Substitutions in a nanobody designed against dynein light chain

The target is a dynein light chain from rosids. All structures and effects described here are computed predictions, not measurements.

Target sequence: MSGGRRRSFCGTHVDLGDVFAINGVKVVSADMPPFMQIHAVDCARKTFDSMEKFTSKTLALTLKKEFDGVYGPAWHCIVGTSFGSFVTHSVGGFLYFSMDQKLYILLFKTTVQKAD

Starting nanobody: QVQLVESGGGLVQAGGSLRLSCAASGRTFSNYAFGWFRQAQGKEREFVATIILATNFMYYTNSVKGRFTISRDDATNTVYLQMNSLKPEDTAIYYCAAIPIVFGFDPGDESDYDYWGQGTQVTVSS

Modelled complex:
């Protein structure tokens, strides 16, 4: 096993590299707790594989809704094959990864502010 | 009072199957995940599986992947662990536990769990 040693998180041995490899994912940049990264990657893979006709809009909406529902708003998701981005995000609320060496997924959290 | 009550443990031959149940009561768990942990004699307690109730997201430790399935029955407010192809190394006390889902949620962090069951013994003979 290349690398050989992976630290468990709080008594749980989690190898993020194995999870990413099985899902055809490469993480480009992350500021996110490890299990939340596993969750996002699994959700992206399952959603993509379940579509008869892929649209980036459906994948982005599914990820955003999943994370809003589980972790609270406000999550944002951008999906495409080529884009530039600069975002400000909440601490721990940022994940940028590729799937199948072609599709790029940006998932990030901001604070919710209601307009009065 | 909140209670998590495990059942379904017992003695089984290697290659056999068991289904563990965790009956949850005493509050609403809509913003929780449930986890199964196990502790073999002389070893640290270890994470086995989790289910996020709101979305049915499920995650398994590598040693049980493909053999164990976590599920929920909404009608009885019960979480299950179906254990197939059991091995002697699966012998342990199995615990059900509930953890609130918050930002930074980690189902493997035992210290974050609000509620624990008393455990049920599973023994797999060779």
């Amino acid at each position: 096993m290349s690398g050989g040693r992976r630290r468990s998180f709080c008594g749980t041995h989690v190898d993020l590299g194995d999870v990413f490899a099985i899902n055809g994912v490469k993480v480009v940049s992350a500021d996110m707790p490890p299990f939340m990264q596993i969750h996002a990657v699994d959700c992206a893979r399952k959603t993509f594989d379940s579509m008869e006709k892929f649209t980036s809009k459906t994948l982005a909406l599914t990820l955003k809704k999943e994370f809003d529902g589980v972790y609270g708003p406000a999550w944002h998701c951008i999906v495409g094959t080529s884009f530039g981005s600069f975002v400000t995000h909440s601490v721990g609320g940022f994940l940028y990864f590729s799937m199948d060496q072609k599709l790029y997924i940006l998932l990030f959290k901001t604070t919710v502010q209601k307009a009065d | 009072q909140v209670q998590l009550v495990e059942s379904g443990g017992g003695l089984v031959q290697a290659g056999g199957s068991l289904r563990l149940s965790c009956a949850a009561s005493g509050r609403t768990f809509s913003n929780y995940a449930f986890g199964w942990f196990r502790q073999a004699q002389g070893k640290e307690r270890e994470f086995v599986a989790t289910i996020i109730l709101a979305t049915n997201f499920m995650y398994y430790t590598n040693s049980v992947k493909g053999r164990f399935t976590i599920s929920r029955d909404d009608a009885t407010n019960t979480v299950y662990l179906q254990m197939n192809s059991l091995k002697p190394e699966d012998t342990a006390i199995y615990y059900c536990a509930a953890i609130p889902i918050v930002f930074g949620f980690d189902p493997g962090d035992e210290s974050d769990y609000d509620y624990w069951g008393q455990g049920t013994q599973v023994t797999v003979s060779s």

Residues are numbered sequentially along each chain, not by an antibody scheme. The binder's CDR2 lies against a target helix, with Thr50, Phe57 and Tyr59 around target Phe35, Ile38, His39 and Asp42. Binder Ile52 touches target Val70, and binder Thr55 hydrogen-bonds to target Glu66. From CDR3, Ile101, Phe105 and Pro107 cover target Val70, Tyr71 and Phe35, while binder Phe103 reaches target Met36, Trp75, Gly92 and Lys109.

1. With I101V and G108Y, predicted affinity increases. Binder Val101 keeps target Val70 and adds Tyr71. Binder Gly108 only grazed target Cys10, whereas Tyr108 rests against target His13 and Val14 and hydrogen-bonds to the His13 backbone. This new hold on a loop may outweigh the loss of binder Thr55's hydrogen bond, though the substitutions are not tested separately. Both are carried forward.

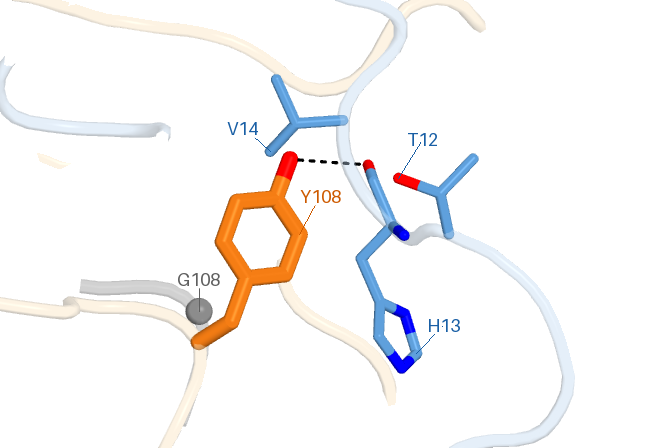
G108Y near target Thr12, His13 and Val14, with the old side chain gray, the new one orange and the target blue. Each close-up shows one of several predicted models, with close polar atoms joined by dashes; only those that persist from model to model count as bonds in the text.

2. The D112N mutant ranks higher and is kept. Neither side chain at this CDR3 position touches the target steadily, although binder Tyr108 now also reaches target Phe35. Removing a negative charge may act indirectly; the position's own contacts offer no explanation.

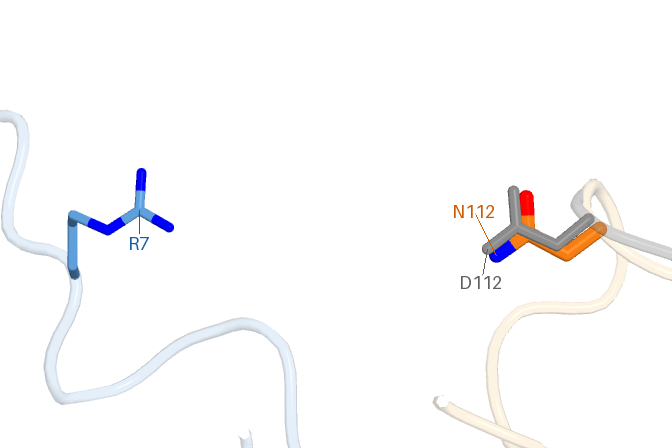
D112N with target Arg7.

3. Combining F57M and F105L sharply decreases predicted affinity. Binder Phe57 lay against target Ile38, His39 and Asp42, and binder Phe105 brushed target Pro33, Phe35, Met36 and Tyr71. No reliable placement is found for the mutant. Both replacements are hydrophobic but lack a flat ring, and either could be responsible.

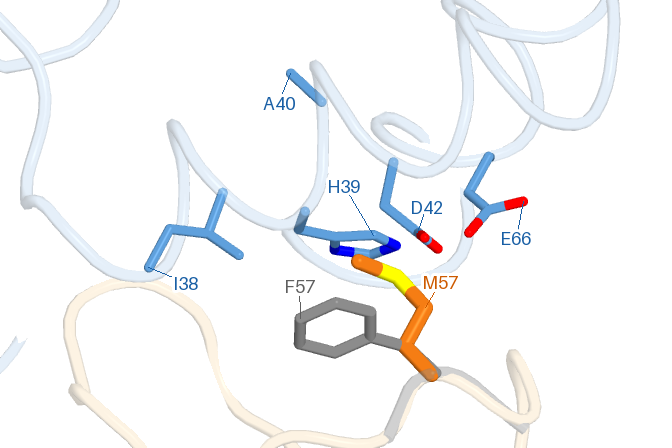
F57M overlaid on the earlier pose, near target Ile38, His39, Asp42 and Glu66.

4. Y59K with G104T ranks far lower, and its binding mode is uncertain. Binder Tyr59 covered target Val14, Phe35 and Ile38, a nonpolar patch that may disfavor a charge. Binder Gly104 passed close to target Pro33 and Met36, where threonine could crowd the loop. The two effects cannot be separated.

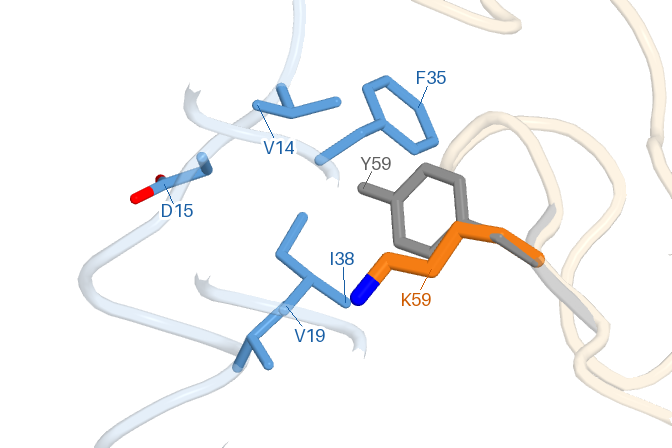
Y59K overlaid on the earlier pose, near target Val14, Phe35 and Ile38.

5. D106L alone brings a large decrease in predicted affinity, leaving no dependable model of the complex. Binder Asp106 made only slight contact with target Phe35, so lost contacts hardly explain this. The aspartate may instead help shape CDR3.

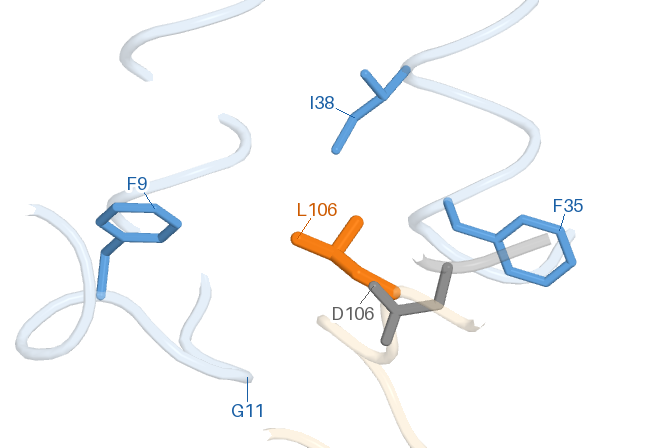
D106L with target Phe9, Gly11, Phe35 and Ile38.

6. For F57R, predicted affinity decreases steeply. Arginine might seem a good partner for target Asp42, but the binder no longer settles into a credible position. The phenyl ring's fit against target Ile38 and His39 probably matters more than a possible charge pair.

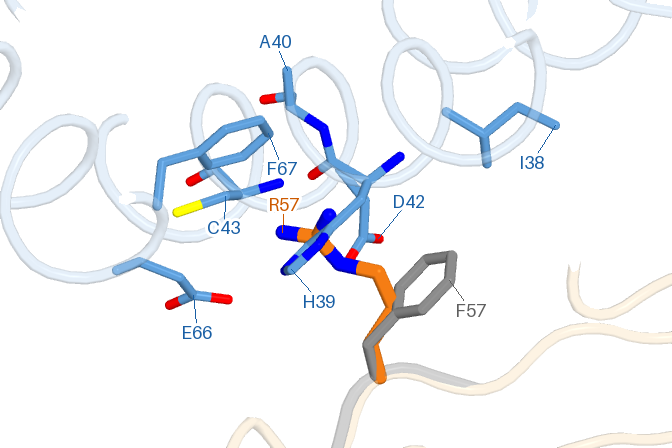
F57R overlaid on the earlier pose, near target Ile38, His39, Asp42 and Glu66.

7. The mutant carrying F57S and V101T ranks much lower, with no reliable placement. Serine removes most of the binder's cover over target Ile38, His39 and Asp42. Threonine keeps valine's shape but would bring a hydroxyl to target Val70 and Tyr71. Either loss of nonpolar surface could contribute.

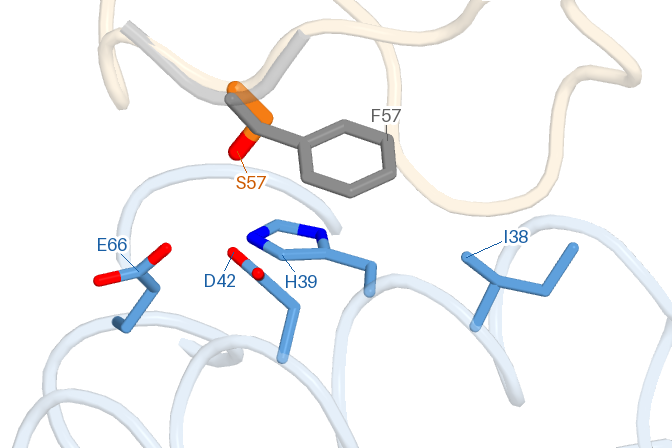
F57S overlaid on the earlier pose, near target Ile38, His39, Asp42 and Glu66.

8. Predicted affinity increases with Y59Q, which joins the best design so far. Binder Gln59 retains target Phe35 and Ile38 but gives up Val14, and the nanobody shifts. Its Ile52 gains target Phe35, its Phe103 gains target Ser90, and its framework Thr61 hydrogen-bonds to the target His13 backbone, while its Thr55 leaves target Glu66. A slimmer, uncharged side chain may permit better seating.

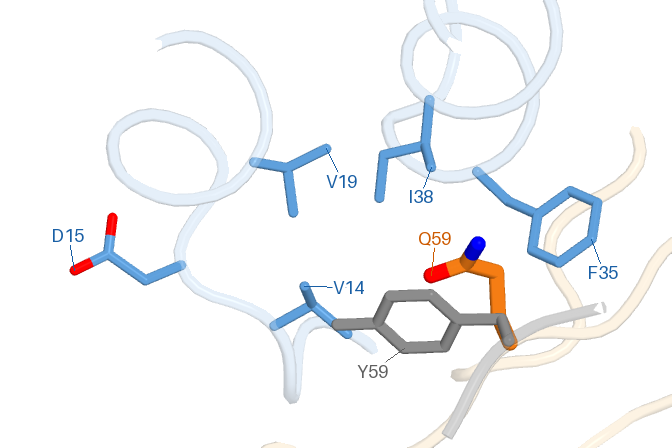
Y59Q with target Val14, Phe35 and Ile38.

9. Y108G, a return to the starting residue, ranks far lower. Binder Tyr108 lay across target His13, Val14, Pro34 and Phe35, with its backbone hydrogen-bonded to His13. Glycine holds none of these steadily. The binder shifts, its Thr50 losing target Phe35 and its Phe57 losing target His39 and Asp42, although its Thr55 picks up His39. The tyrosine thus appears to steady CDR2 contacts as well.

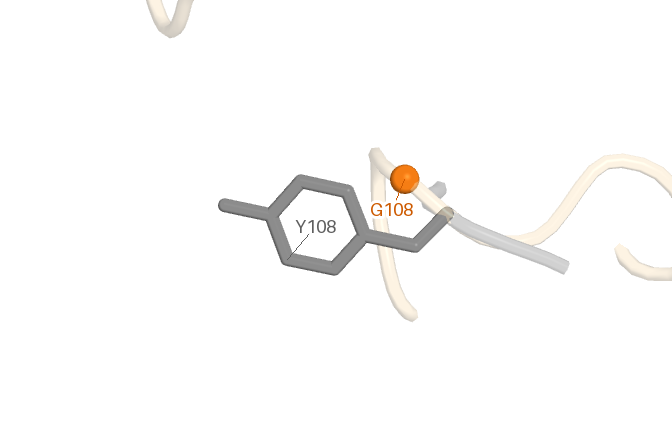
Y108G with the old binder overlaid on the new pose, and no target residue near enough to draw.

10. With Y108I, predicted affinity decreases greatly. Binder Ile108 keeps none of tyrosine's steady contacts, and the nanobody adopts a different orientation. Hydrophobicity alone seems insufficient: a short, branched side chain probably cannot span the target loop and helix.

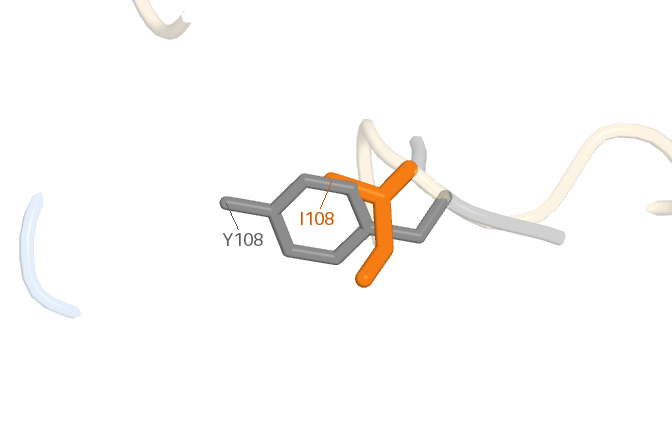
Y108I with the old binder overlaid on the new pose, and no target residue near enough to draw.

11. F103D ranks much lower. Binder Phe103 nestled among target Met36, Trp75, Ser90, Gly92, Gly93 and Lys109. Aspartate trades all this packing for a salt bridge to Lys109, while binder Ile52 regains target Val70. The charge pair apparently cannot repay the loss of a ring at this site.

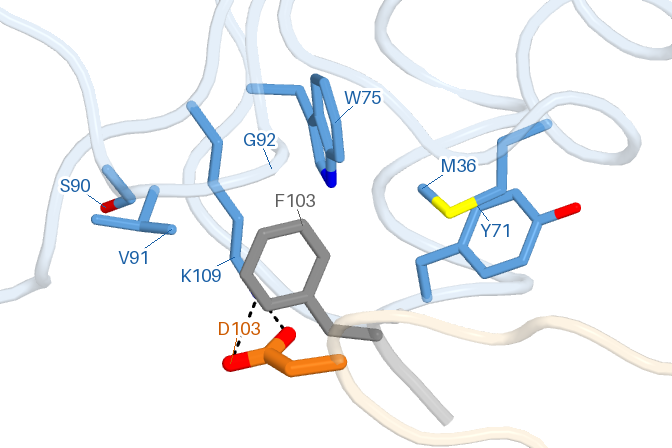
F103D with target Met36, Trp75, Ser90, Gly92 and Lys109.

12. Together, F57I and V101I decrease predicted affinity. Binder Ile57 keeps target Phe35, His39 and Asp42 but loses Ile38; binder Ile101 keeps target Tyr71 but loses Val70. The nanobody shifts, gaining a Thr55 contact with target His39 but losing Thr50's packing and Thr61's hydrogen bond. The decline is milder than in the other position 57 mutants, perhaps because isoleucine preserves some of the fit, though the accompanying substitutions differ.

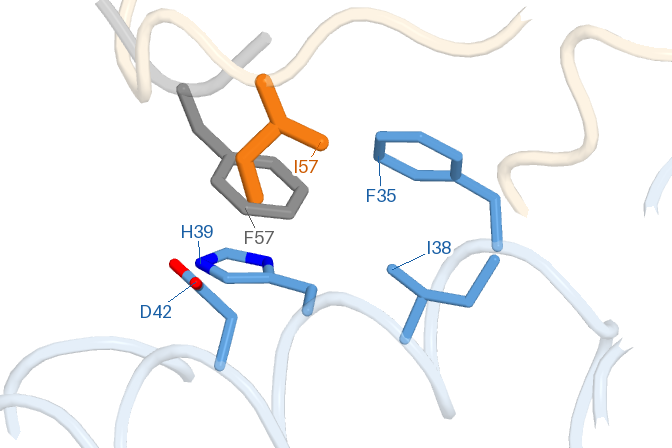
F57I with target Phe35, Ile38, His39 and Asp42.

13. V102E with D109L leaves the ranking about the same and is not carried forward. Binder residue 102 only skims target Tyr71 in either form, and binder residue 109 has no steady partner. A new backbone hydrogen bond between binder Phe103 and target Tyr71 brings no clear benefit. Both positions seem peripheral.

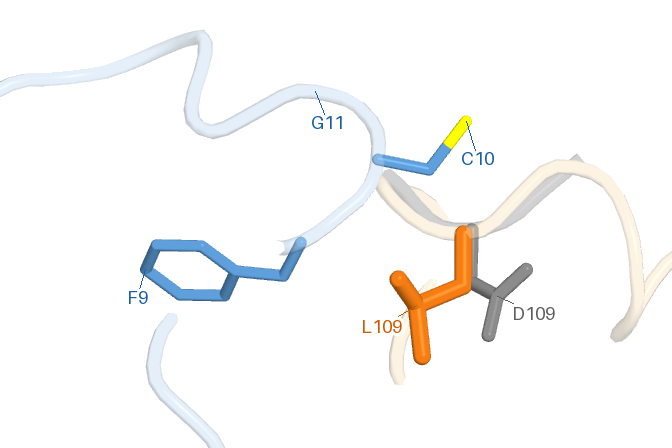
D109L with target Phe9, Cys10 and Gly11.

14. Pairing F103I with Y108F greatly decreases predicted affinity and leaves the binding mode unresolved. Isoleucine removes the binder's ring beside target Met36 and Trp75, while phenylalanine removes a hydroxyl from the ring beside target His13. Given mutant 11, the first is a plausible cause, but it is not isolated.

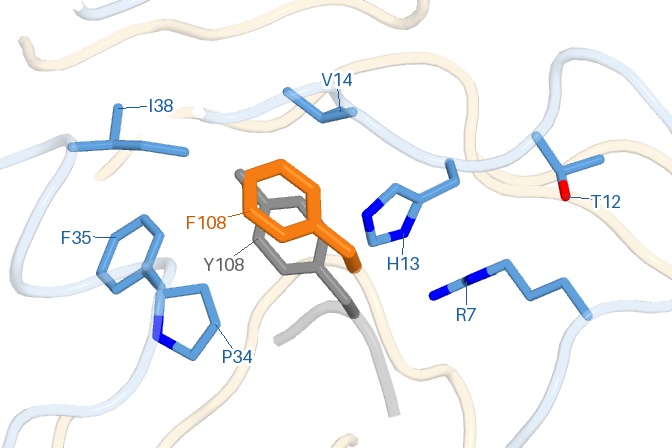
Y108F with target His13, Val14, Pro34 and Phe35.

15. P107L with Y108F also ranks far lower, without a trustworthy placement. Binder Pro107 rested on target Phe35, and its rigid backbone may position the neighboring aromatic residues. Y108F occurs in both this mutant and the last but never alone, so the hydroxyl's importance remains open.

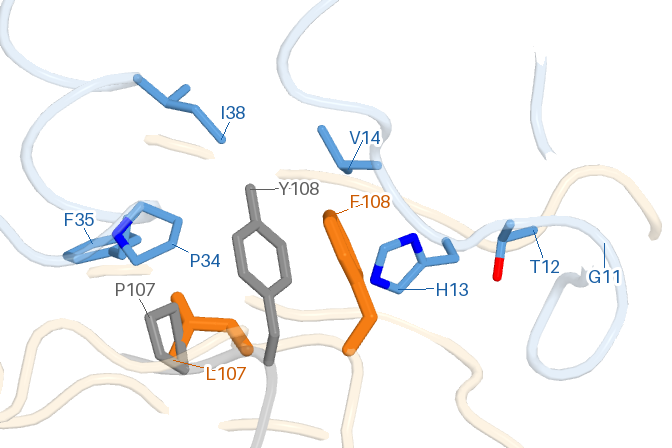
P107L and Y108F with target His13, Val14, Pro34 and Phe35.

16. F105Y causes a large decrease in predicted affinity. Binder Tyr105 keeps target Phe35 and Tyr71 but loses Met36. Binder Thr61 loses its hydrogen bond and binder Phe103 leaves target Ser90, although binder Thr55 returns to target Glu66. The added hydroxyl may fit poorly in this largely nonpolar site.

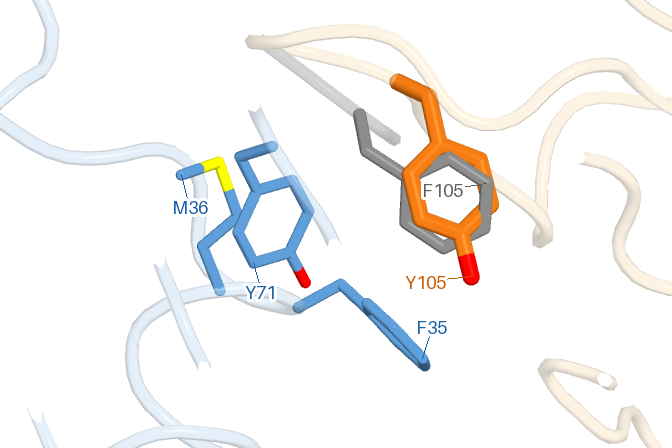
F105Y with target Phe35, Met36 and Tyr71.

The best design overall is mutant 8, carrying Y59Q, I101V, G108Y and D112N. It ranks far higher than the start, and its interface is predicted with confidence.

Final nanobody: QVQLVESGGGLVQAGGSLRLSCAASGRTFSNYAFGWFRQAQGKEREFVATIILATNFMQYTNSVKGRFTISRDDATNTVYLQMNSLKPEDTAIYYCAAIPVVFGFDPYDESNYDYWGQGTQVTVSS

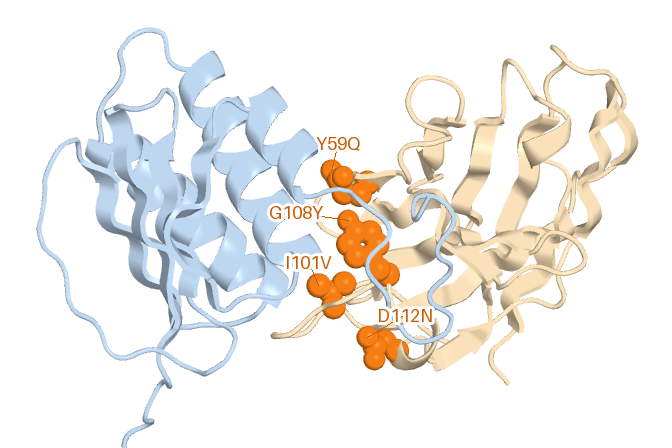
The final complex, with the target pale blue, the binder pale orange and side chains that differ from the start as orange spheres.

The predictions favor a binder that surrounds target Phe35 with close packing and extends aromatic rings to the neighboring surfaces. These are binder Phe57 against target Ile38, His39 and Asp42; binder Phe103 beside target Met36 and Trp75; binder Phe105 against target Met36 and Tyr71; and binder Tyr108 reaching the target His13 loop, to which binder Thr61 also hydrogen-bonds. Neutral glutamine is preferred to tyrosine at binder position 59, and asparagine to aspartate at 112. Valine at 101, tested only in combination, sits well against target Val70 and Tyr71.

The predictions disfavor trading these rings for charged or smaller side chains, even where a salt bridge is available, and adding a hydroxyl at binder position 105. Binder Asp106 is best retained despite its slight contact, as, less certainly, are Gly104 and Pro107. Binder positions 102 and 109 appear to offer the most freedom.